Substitutions in an antibody Fv directed at a peptidyl-prolyl cis-trans isomerase

The surface that the antibody covered on this peptidyl-prolyl cis-trans isomerase ran across several β-strands, onto neighbouring helices and into the loops beside them. All structures here were computed, and every statement about binding is a prediction from a modelled interface, not a measurement.

Target sequence: MAGRVEAGAVVTIAYELRDADGALLDDEGASVAYLHGGHGGLFPKVEAALEGAGVGHELTLTLEPEDAFGDYDATLLRVESRDAFPEVLTEGMRFEGVPGDETQEGDGRIYTVTGIADEQVVVDGNHPLAGERLWFRCRVTDVRPATADEIRHGHAHGEHAPEDEAQDVDDDRR

Starting Fv: VH: QVQLKQSDAELVKPGASVKISCKASGYDDDLYLMHWVKQKPEQGLDWIGYIDAGWDSIKYNEKFKDKVTLTADKSSSTASMHLNSLTSEDSAVYFCKREYSGDDYWGQGTTLTVSS VL: DILMTQSHKFMSTSVGDRVSITCKASQDVFNDVAWYQQKPGRSPKVLIYSASKRYTGVPDRFTGSGSGTDFTLTISNVQSEDLTDYFCQQDFDNTITFGVGTKLELK

In silico complex, binder last:
């Protein structure tokens, strides 16, 4: 039952993920199961730090943008005409694509309103955590061999597994 | 601003025990770890361990596990390091340090002299 | 334990020169390396964190590079105030190991 974290294991962790201001990004008591071995279920730096660990192991890491959601891309910050946006507009509203850009090929991104002025609106197509330094800590609560189905599918199943298609690769912009 | 203020220098006899304290001010969360570091003049910096008040966890460098006990008192924002069975090898400057919001903070250091 | 090896205890240079101080980790530490400057009687002061990122207020002449196991601190246009001690540090998994330090001296 209690194995070691290695490729082909499903590992369950209790964890905290916080932003630079100390705000908790997932619910208190968050837990996840992932398939170890570079399948994308967890940040690679975290997987590397967990290699060889047993149940009860604790770790804490700082995740720079390159370890997490990537650098902020200033080219995804757009200033657009206010006229292209709904009459009722608030910071934090989200749009698929850039409403005022009739010539843009769709890039498939979600843009968030970050500034509103009389004639202009600022929208940002970055992941909300792009460019952010994150603080991560966890405790290993279970380690088991993956099933043949889990290996074939490349991700963990069952309790604590992220079952929605949002196996977190999921929501990239939410 | 975060500041780490350590207790005053100590002159003690071999075999005694001592407590070195580190009082934090300018922050109010338990997100960050408090580390302790030893520095002898002719030797570099040696990491002693950390205490994480948020998860009630402590980790020691194996080299120091029988020498040092780390504690923290959140009500006074003070972390402490207790050293036992002192010998001349324990004479050093001891620092507390932590990160907060991407910034690196060190105490001013506490000089411990163990002399007969 | 992850060892951090600085191969030179002392290095000689002149004001205005370019000098590089190296540090090698005994295993992959990703980008979890910092460089510290320490003047006599003072606490260490961080110059570089995450291998290559300059800490706030640190002059542009200080540059960090490397990843994995091989790391370098470069000081361009050395100033007289730079003639002091430098340590590398890893903190992968919040365990800390320091290099033994390199004292930069006037040639």
């Amino acid at each position: 039952m209690a194995g070691r974290v290695e490729a082909g294991a499903v590992v369950t962790i209790a964890y905290e993920l916080r932003d630079a201001d100390g705000a908790l990004l997932d619910d208190e008591g968050a837990s996840v199961a992932y398939l170890h071995g570079g399948h994308g279920g967890l940040f690679p730096k975290v997987e590397a730090a967990l290699e060889g660990a047993g149940v009860g192991h604790e770790l804490t890491l700082t995740l720079e943008p390159e370890d997490a959601f990537g650098d902020y891309d200033a080219t995804l910050l757009r200033v657009e005409s206010r006229d292209a946006f709904p009459e009722v507009l608030t910071e934090g509203m989200r749009f698929e694509g850039v409403p005022g850009d009739e010539t843009q090929e769709g890039d498939g991104r979600i843009y968030t309103v970050t500034g509103i002025a009389d004639e202009q609106v600022v929208v940002d197509g970055n992941h909300p955590l792009a460019g952010e330094r994150l603080w991560f800590r966890c405790r290993v609560t279970d380690v088991r061999p993956a099933t043949a189905d889990e290996i074939r599918h490349g991700h963990a199943h069952g309790e604590h597994a992220p079952e929605d298609e949002a196996q977190d690769v999921d929501d990239d912009r939410r | 601003q975060v500041q780490l203020k350590q207790s005053d220098a100590e002159l003690v006899k071999p075999g005694a025990s001592v407590k070195i304290s580190c009082k934090a001010s300018g922050y109010d969360d338990d997100l960050y770890l408090m580390h302790w570091v030893k520095q002898k003049p002719e030797q570099g910096l040696d990491w002693i361990g950390y205490i994480d008040a948020g998860w009630d966890s402590i980790k020691y460098n194996e080299k120091f596990k029988d020498k040092v006990t780390l504690t923290a008192d959140k009500s006074s924002s003070t972390a402490s390091m207790h050293l036992n069975s002192l010998t001349s090898e324990d004479s050093a400057v001891y620092f507390c340090k932590r990160e907060y919001s991407g910034d690196d903070y060190w105490g001013q250091g506490t000089t411990l002299t163990v002399s007969s | 334990d992850i060892l951090m090896t600085q191969s030179h205890k002392f290095m000689s240079t002149s004001v205005g020169d370019r000098v590089s101080i190296t540090c090698k980790a005994s295993q992959d530490v990703f980008n979890d390396v910092a460089w510290y400057q320490q003047k006599p009687g003072r606490s260490p002061k961080v110059l570089i964190y995450s291998a290559s990122k300059r800490y706030t207020g640190v002059p542009d002449r200080f540059t960090g590079s490397g990843s994995g196991t091989d790391f370098t601190l470069t000081i361009s246009n050395v100033q007289s105030e730079d003639l002091t001690d430098y340590f590398c540090q890893q903190d992968f998994d919040n365990t800390i190991t320091f290099g033994v330090g390199t004292k930069l001296e006037l040639k």

Antibody residues are marked HC (heavy chain) or LC (light chain), and the rest belong to the target. Numbering is sequential along each chain. Each mutant was built on, and compared with, the best design so far, called the baseline.

1. The HC D52R mutant was predicted to bind far more weakly than the baseline. HC D52, in CDR-H2, had formed a salt bridge with target R137. Arginine would replace that attraction with a longer, positive side chain facing another positive charge, a likely reason why the mutant could not be placed reliably on the target. Aspartate was kept.

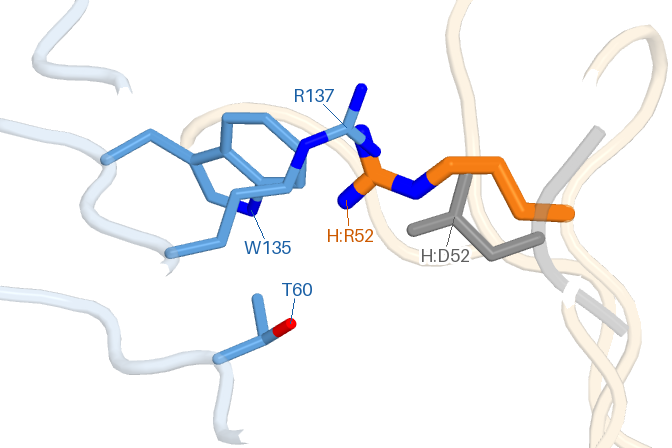
HC D52R laid onto the baseline pose near target T60, W135 and R137, with the old side chain gray, the new one orange and target residues blue. Each close-up shows one of several predicted models, with close polar atoms joined by dashes; only those that persist from model to model count as bonds in the text.

2. With HC W55I in place, predicted binding was much weaker. This CDR-H2 tryptophan had rested against target Y15, E16, R137, C138 and R139 and made a hydrogen bond to E16. Isoleucine is hydrophobic but offers neither a broad ring nor a side-chain hydrogen-bond donor. No dependable model of the complex emerged, and the substitution was dropped.

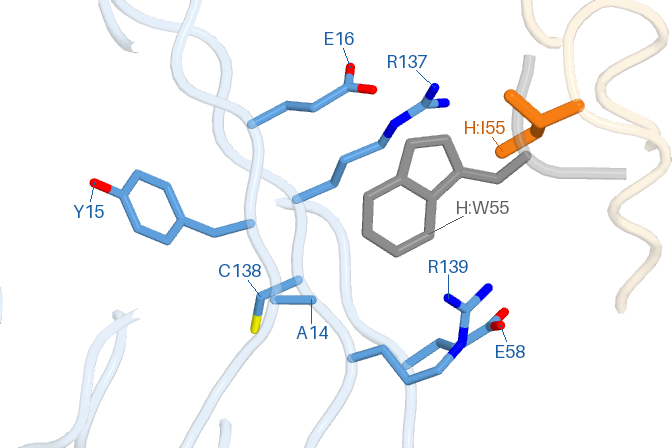
HC W55I laid onto the baseline pose near target Y15, E16 and R137–R139.

3. Relative to the baseline, HC E99D made the modelled interaction neither stronger nor weaker. The CDR-H3 glutamate had only grazed target T62, and the shorter aspartate only grazed W135. With the charge conserved and so little contact involved, there was probably little to gain or lose. The baseline stood.

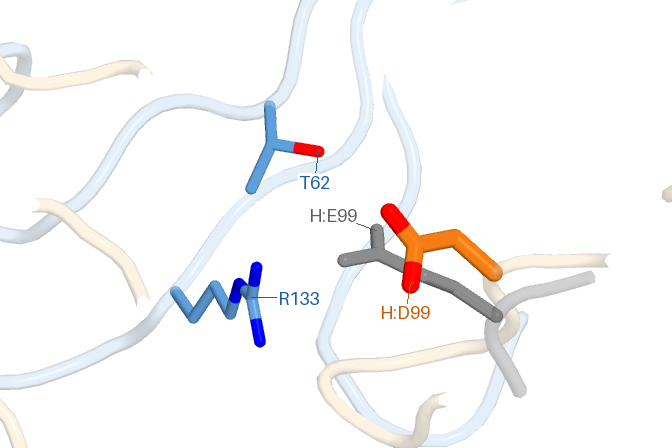
HC E99D with target T62 and R133.

4. In the computation, HC S101D appeared to compromise binding. HC S101, in CDR-H3, had hydrogen-bonded to the backbone of target A20, whereas the mutant's placement was uncertain. Because A20 lies between D19 and D21, an added carboxylate may have been repelled by this acidic loop. It was not retained.

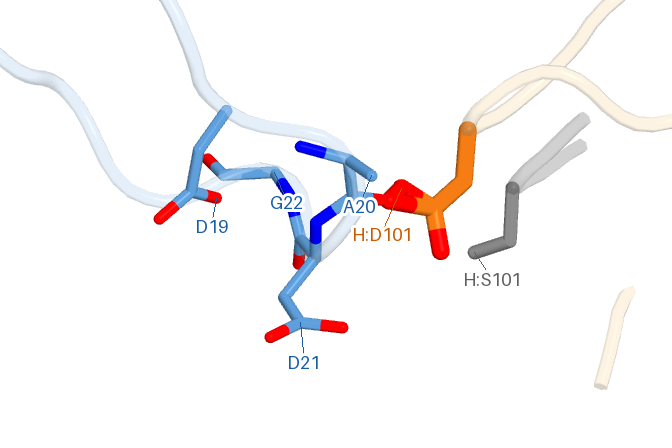
HC S101D beside target D19, A20, D21 and G22.

5. For the LC F92V mutant, predicted binding was far worse. The CDR-L3 phenylalanine had lain against target A48 and A49, whose small side chains leave room for a ring to approach their helix. Valine was presumably too short to cover this patch, and no trustworthy binding mode was found. Phenylalanine stayed.

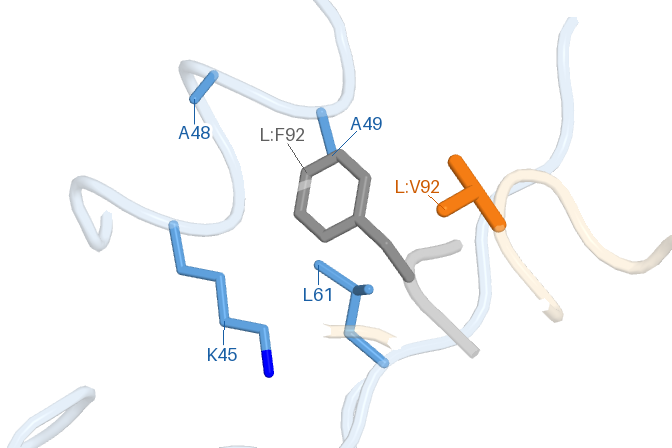
LC F92V with target K45, A48, A49 and L61.

6. With LC F92S, the antibody was expected to bind much less tightly, and again its position on the target was unresolved. Serine is both small and polar, a poor partner for the methyl groups of target A48 and A49. Taken with valine, this rejected mutant suggested that the site needed a large nonpolar surface.

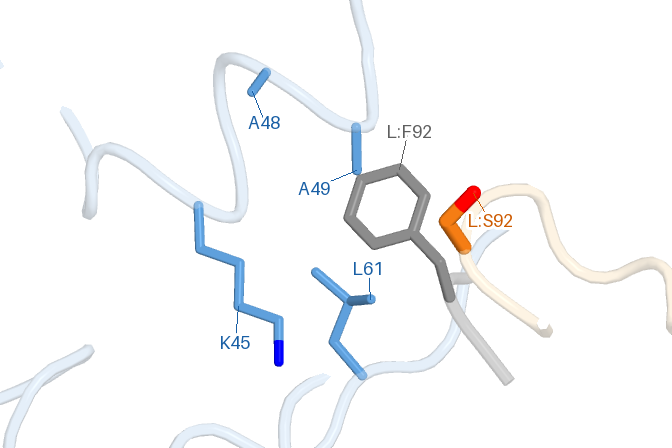
LC F92S with target K45, A48, A49 and L61.

7. The HC W55F mutant was predicted to show far weaker binding than the baseline. Phenylalanine preserved an aromatic ring, but a smaller one, lacking the indole NH that can hydrogen-bond to target E16. No reliable complex was obtained, so aromatic character alone seemed insufficient. The lost area and lost hydrogen bond could not be weighed separately, and tryptophan remained.

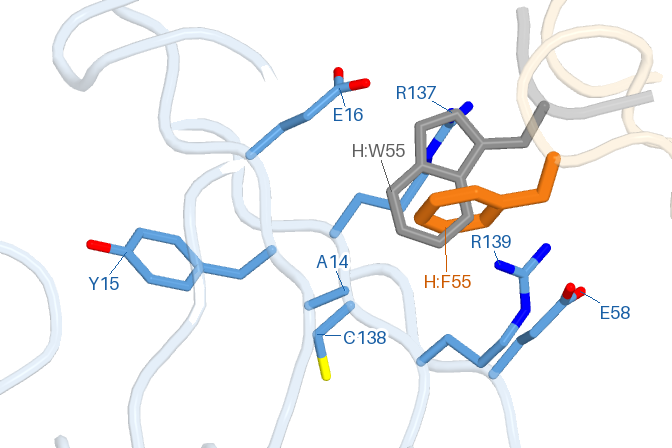
HC W55F with target Y15, E16 and R137–R139.

8. With HC S57P in place, modelled binding was much weaker. The CDR-H2 serine had made only marginal contact with target E58, too little to explain the loss, and the mutant gave no dependable structure. Proline restricts the backbone and may have distorted the loop carrying HC D52 and HC W55. It was discarded.

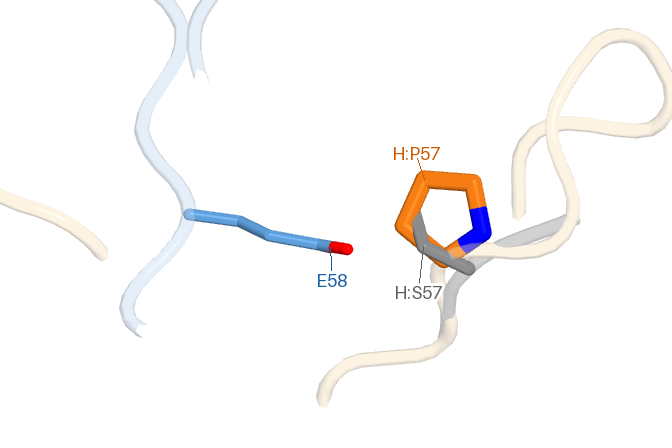
HC S57P laid onto the baseline pose near target E58.

9. Relative to the baseline, HC E99V + HC S101E greatly weakened the predicted interaction and left the binding mode unsettled. The first substitution removed a charge that had scarcely reached target T62. The second replaced the serine bonded to the A20 backbone with an acid, possibly repeating the mismatch proposed for HC S101D. Their effects could not be separated, and neither was kept.

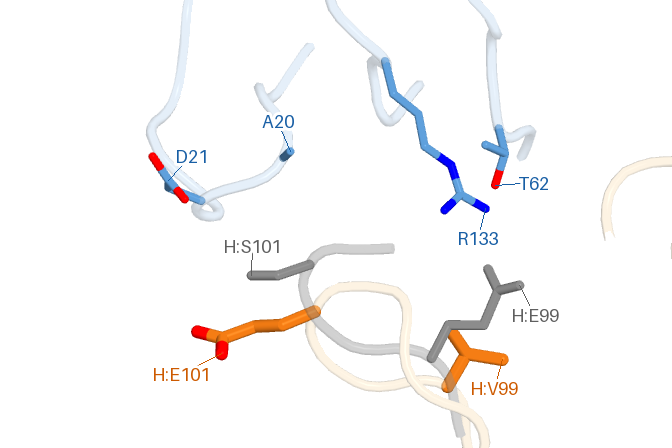
HC E99V + HC S101E with target A20, D21, T62 and R133.

10. By calculation, HC W55P appeared to compromise binding severely. Proline could supply neither the tryptophan's wide contact with the target strands nor its hydrogen bond to E16, and it may also have strained CDR-H2. As with isoleucine and phenylalanine, the complex could not be modelled with confidence, and the baseline was unchanged.

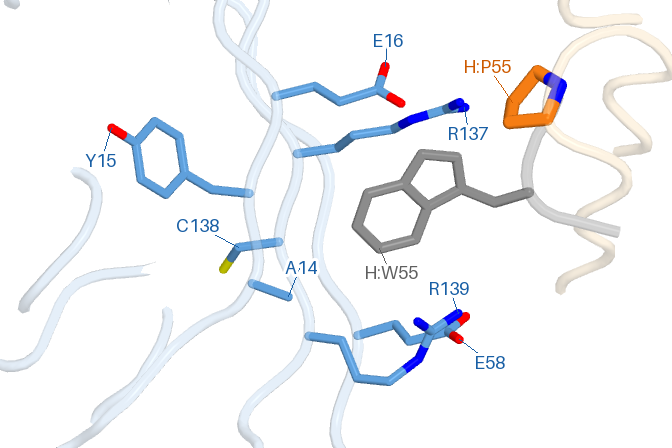
HC W55P laid onto the baseline pose near target Y15, E16 and R137–R139.

11. For the HC S101A mutant, predicted binding was better. The serine's hydrogen bond to the target A20 backbone gave way to packing of alanine against the same residue. A hydroxyl must shed water to make such a bond, so a methyl group may have fitted at lower cost. Considered with the acidic substitutions, this suggested a preference for a small, uncharged side chain. The mutant became the baseline.

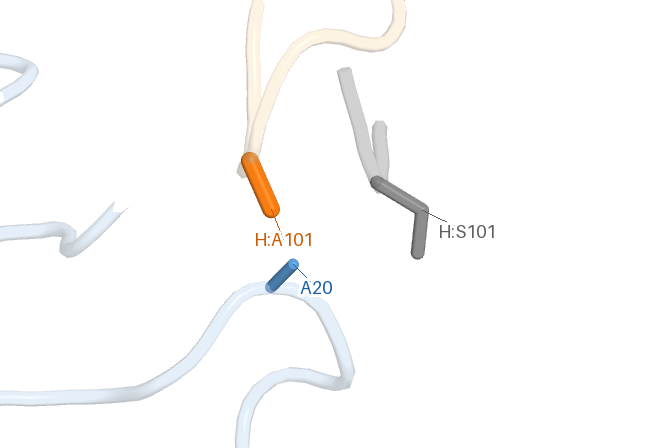
HC S101A with target A20.

12. With HC Y100F + LC K53R, the antibody was expected to bind more tightly. In CDR-H3, phenylalanine kept the tyrosine's packing on target G22 and W135 and added R18. In CDR-L2, the lysine had only packed against E64 in the baseline model, although it had formed salt bridges with E64 and E66 at the start. Arginine kept the packing and restored those bridges, despite approaching the positive R133, perhaps because its broad guanidinium group suited the paired acids. Elsewhere, LC N94 gained a hydrogen bond to the E58 backbone. Neither substitution could be credited alone, and both were carried forward.

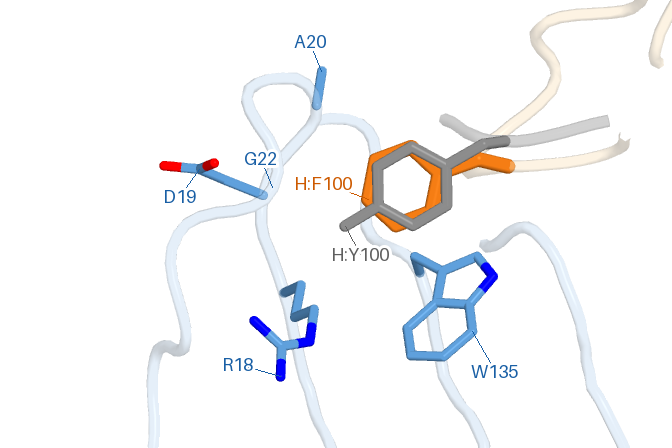
HC Y100F with target R18, D19, A20, G22 and W135.

13. The LC N94G mutant was predicted to bind more strongly than the baseline. The CDR-L3 asparagine had hydrogen-bonded to the backbone of target E58 and packed against L59, and glycine merely brushed both. However, new hydrogen bonds joined the HC W55 backbone to R139 and the LC D93 backbone to H57. Removing the side chain may have let the antibody settle more favorably against the strands. This mutant became the baseline.

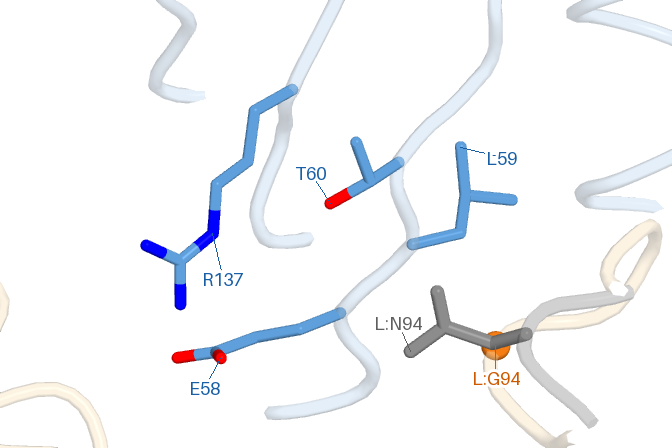
LC N94G with target E58, L59, T60 and R137.

14. With HC W55F + LC F92D in place, predicted binding was far weaker, and no credible arrangement of the complex was found. The pair shrank the tryptophan, which now also touched target E58, and put a charge against the nonpolar A48 and A49. Since HC W55F alone had been heavily penalized in an earlier baseline, the aspartate's share was unknown. Both were rejected.

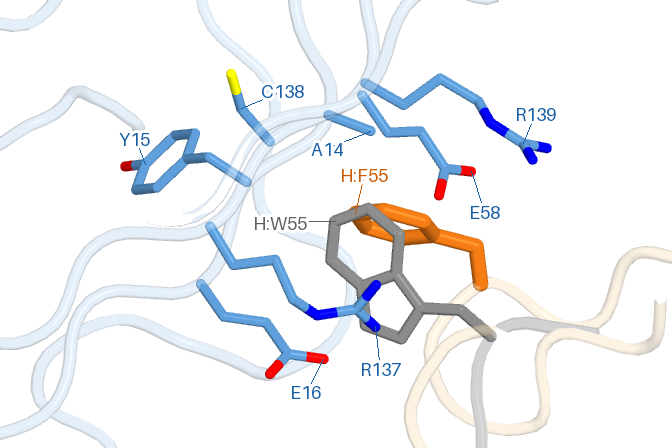
HC W55F with target Y15, E16, E58 and R137–R139.

15. Relative to the baseline, LC S50G made the modelled interaction much weaker. The CDR-L2 serine had hydrogen-bonded to and packed against target E64, which glycine hardly touched. HC W55 also lost its packing on E58, hinting at a wider shift. Unlike the asparagine at LC 94, this side chain apparently made a contact that nothing else replaced, and it was retained.

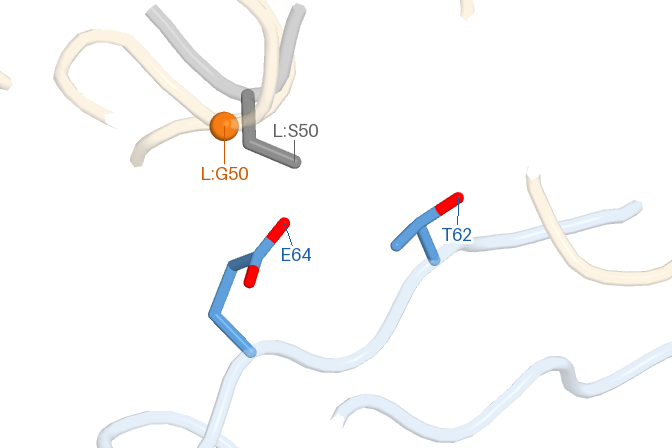
LC S50G with target T62 and E64.

The best design was therefore that of mutant 13, carrying HC Y100F + HC S101A + LC K53R + LC N94G. Its interface was modelled with confidence, and it was predicted to bind far better than the starting Fv.

Final Fv: VH: QVQLKQSDAELVKPGASVKISCKASGYDDDLYLMHWVKQKPEQGLDWIGYIDAGWDSIKYNEKFKDKVTLTADKSSSTASMHLNSLTSEDSAVYFCKREFAGDDYWGQGTTLTVSS VL: DILMTQSHKFMSTSVGDRVSITCKASQDVFNDVAWYQQKPGRSPKVLIYSASRRYTGVPDRFTGSGSGTDFTLTISNVQSEDLTDYFCQQDFDGTITFGVGTKLELK

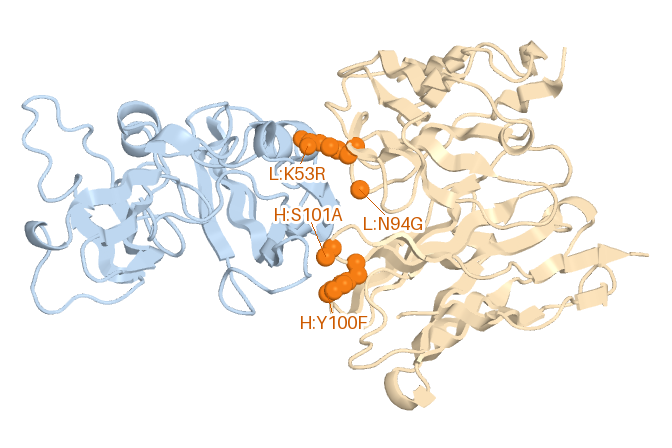
The final complex, with the target pale blue, the antibody pale orange and side chains that differ from the start shown as orange spheres.

On the target's strands, the predictions favored tryptophan at HC 55, spanning Y15, E16 and R137–R139, and an acid at HC 52 to pair with R137. At the helices they favored a large nonpolar ring at LC 92 over A48 and A49, and a serine hydroxyl at LC 50 for E64. LC F30, LC N31 and LC D32 also engaged target K45, but were never varied.

Small side chains were favored at two sites: glycine at LC 94, and alanine at HC 101, which finally rested on target W135. Phenylalanine at HC 100 beside R18 and arginine at LC 53 facing E64 and E66 were supported only as a pair. The predictions argued against shrinking HC W55 or LC F92, removing the LC S50 side chain, reversing the charge at HC 52, placing proline at HC 57, or bringing an acid to HC 101.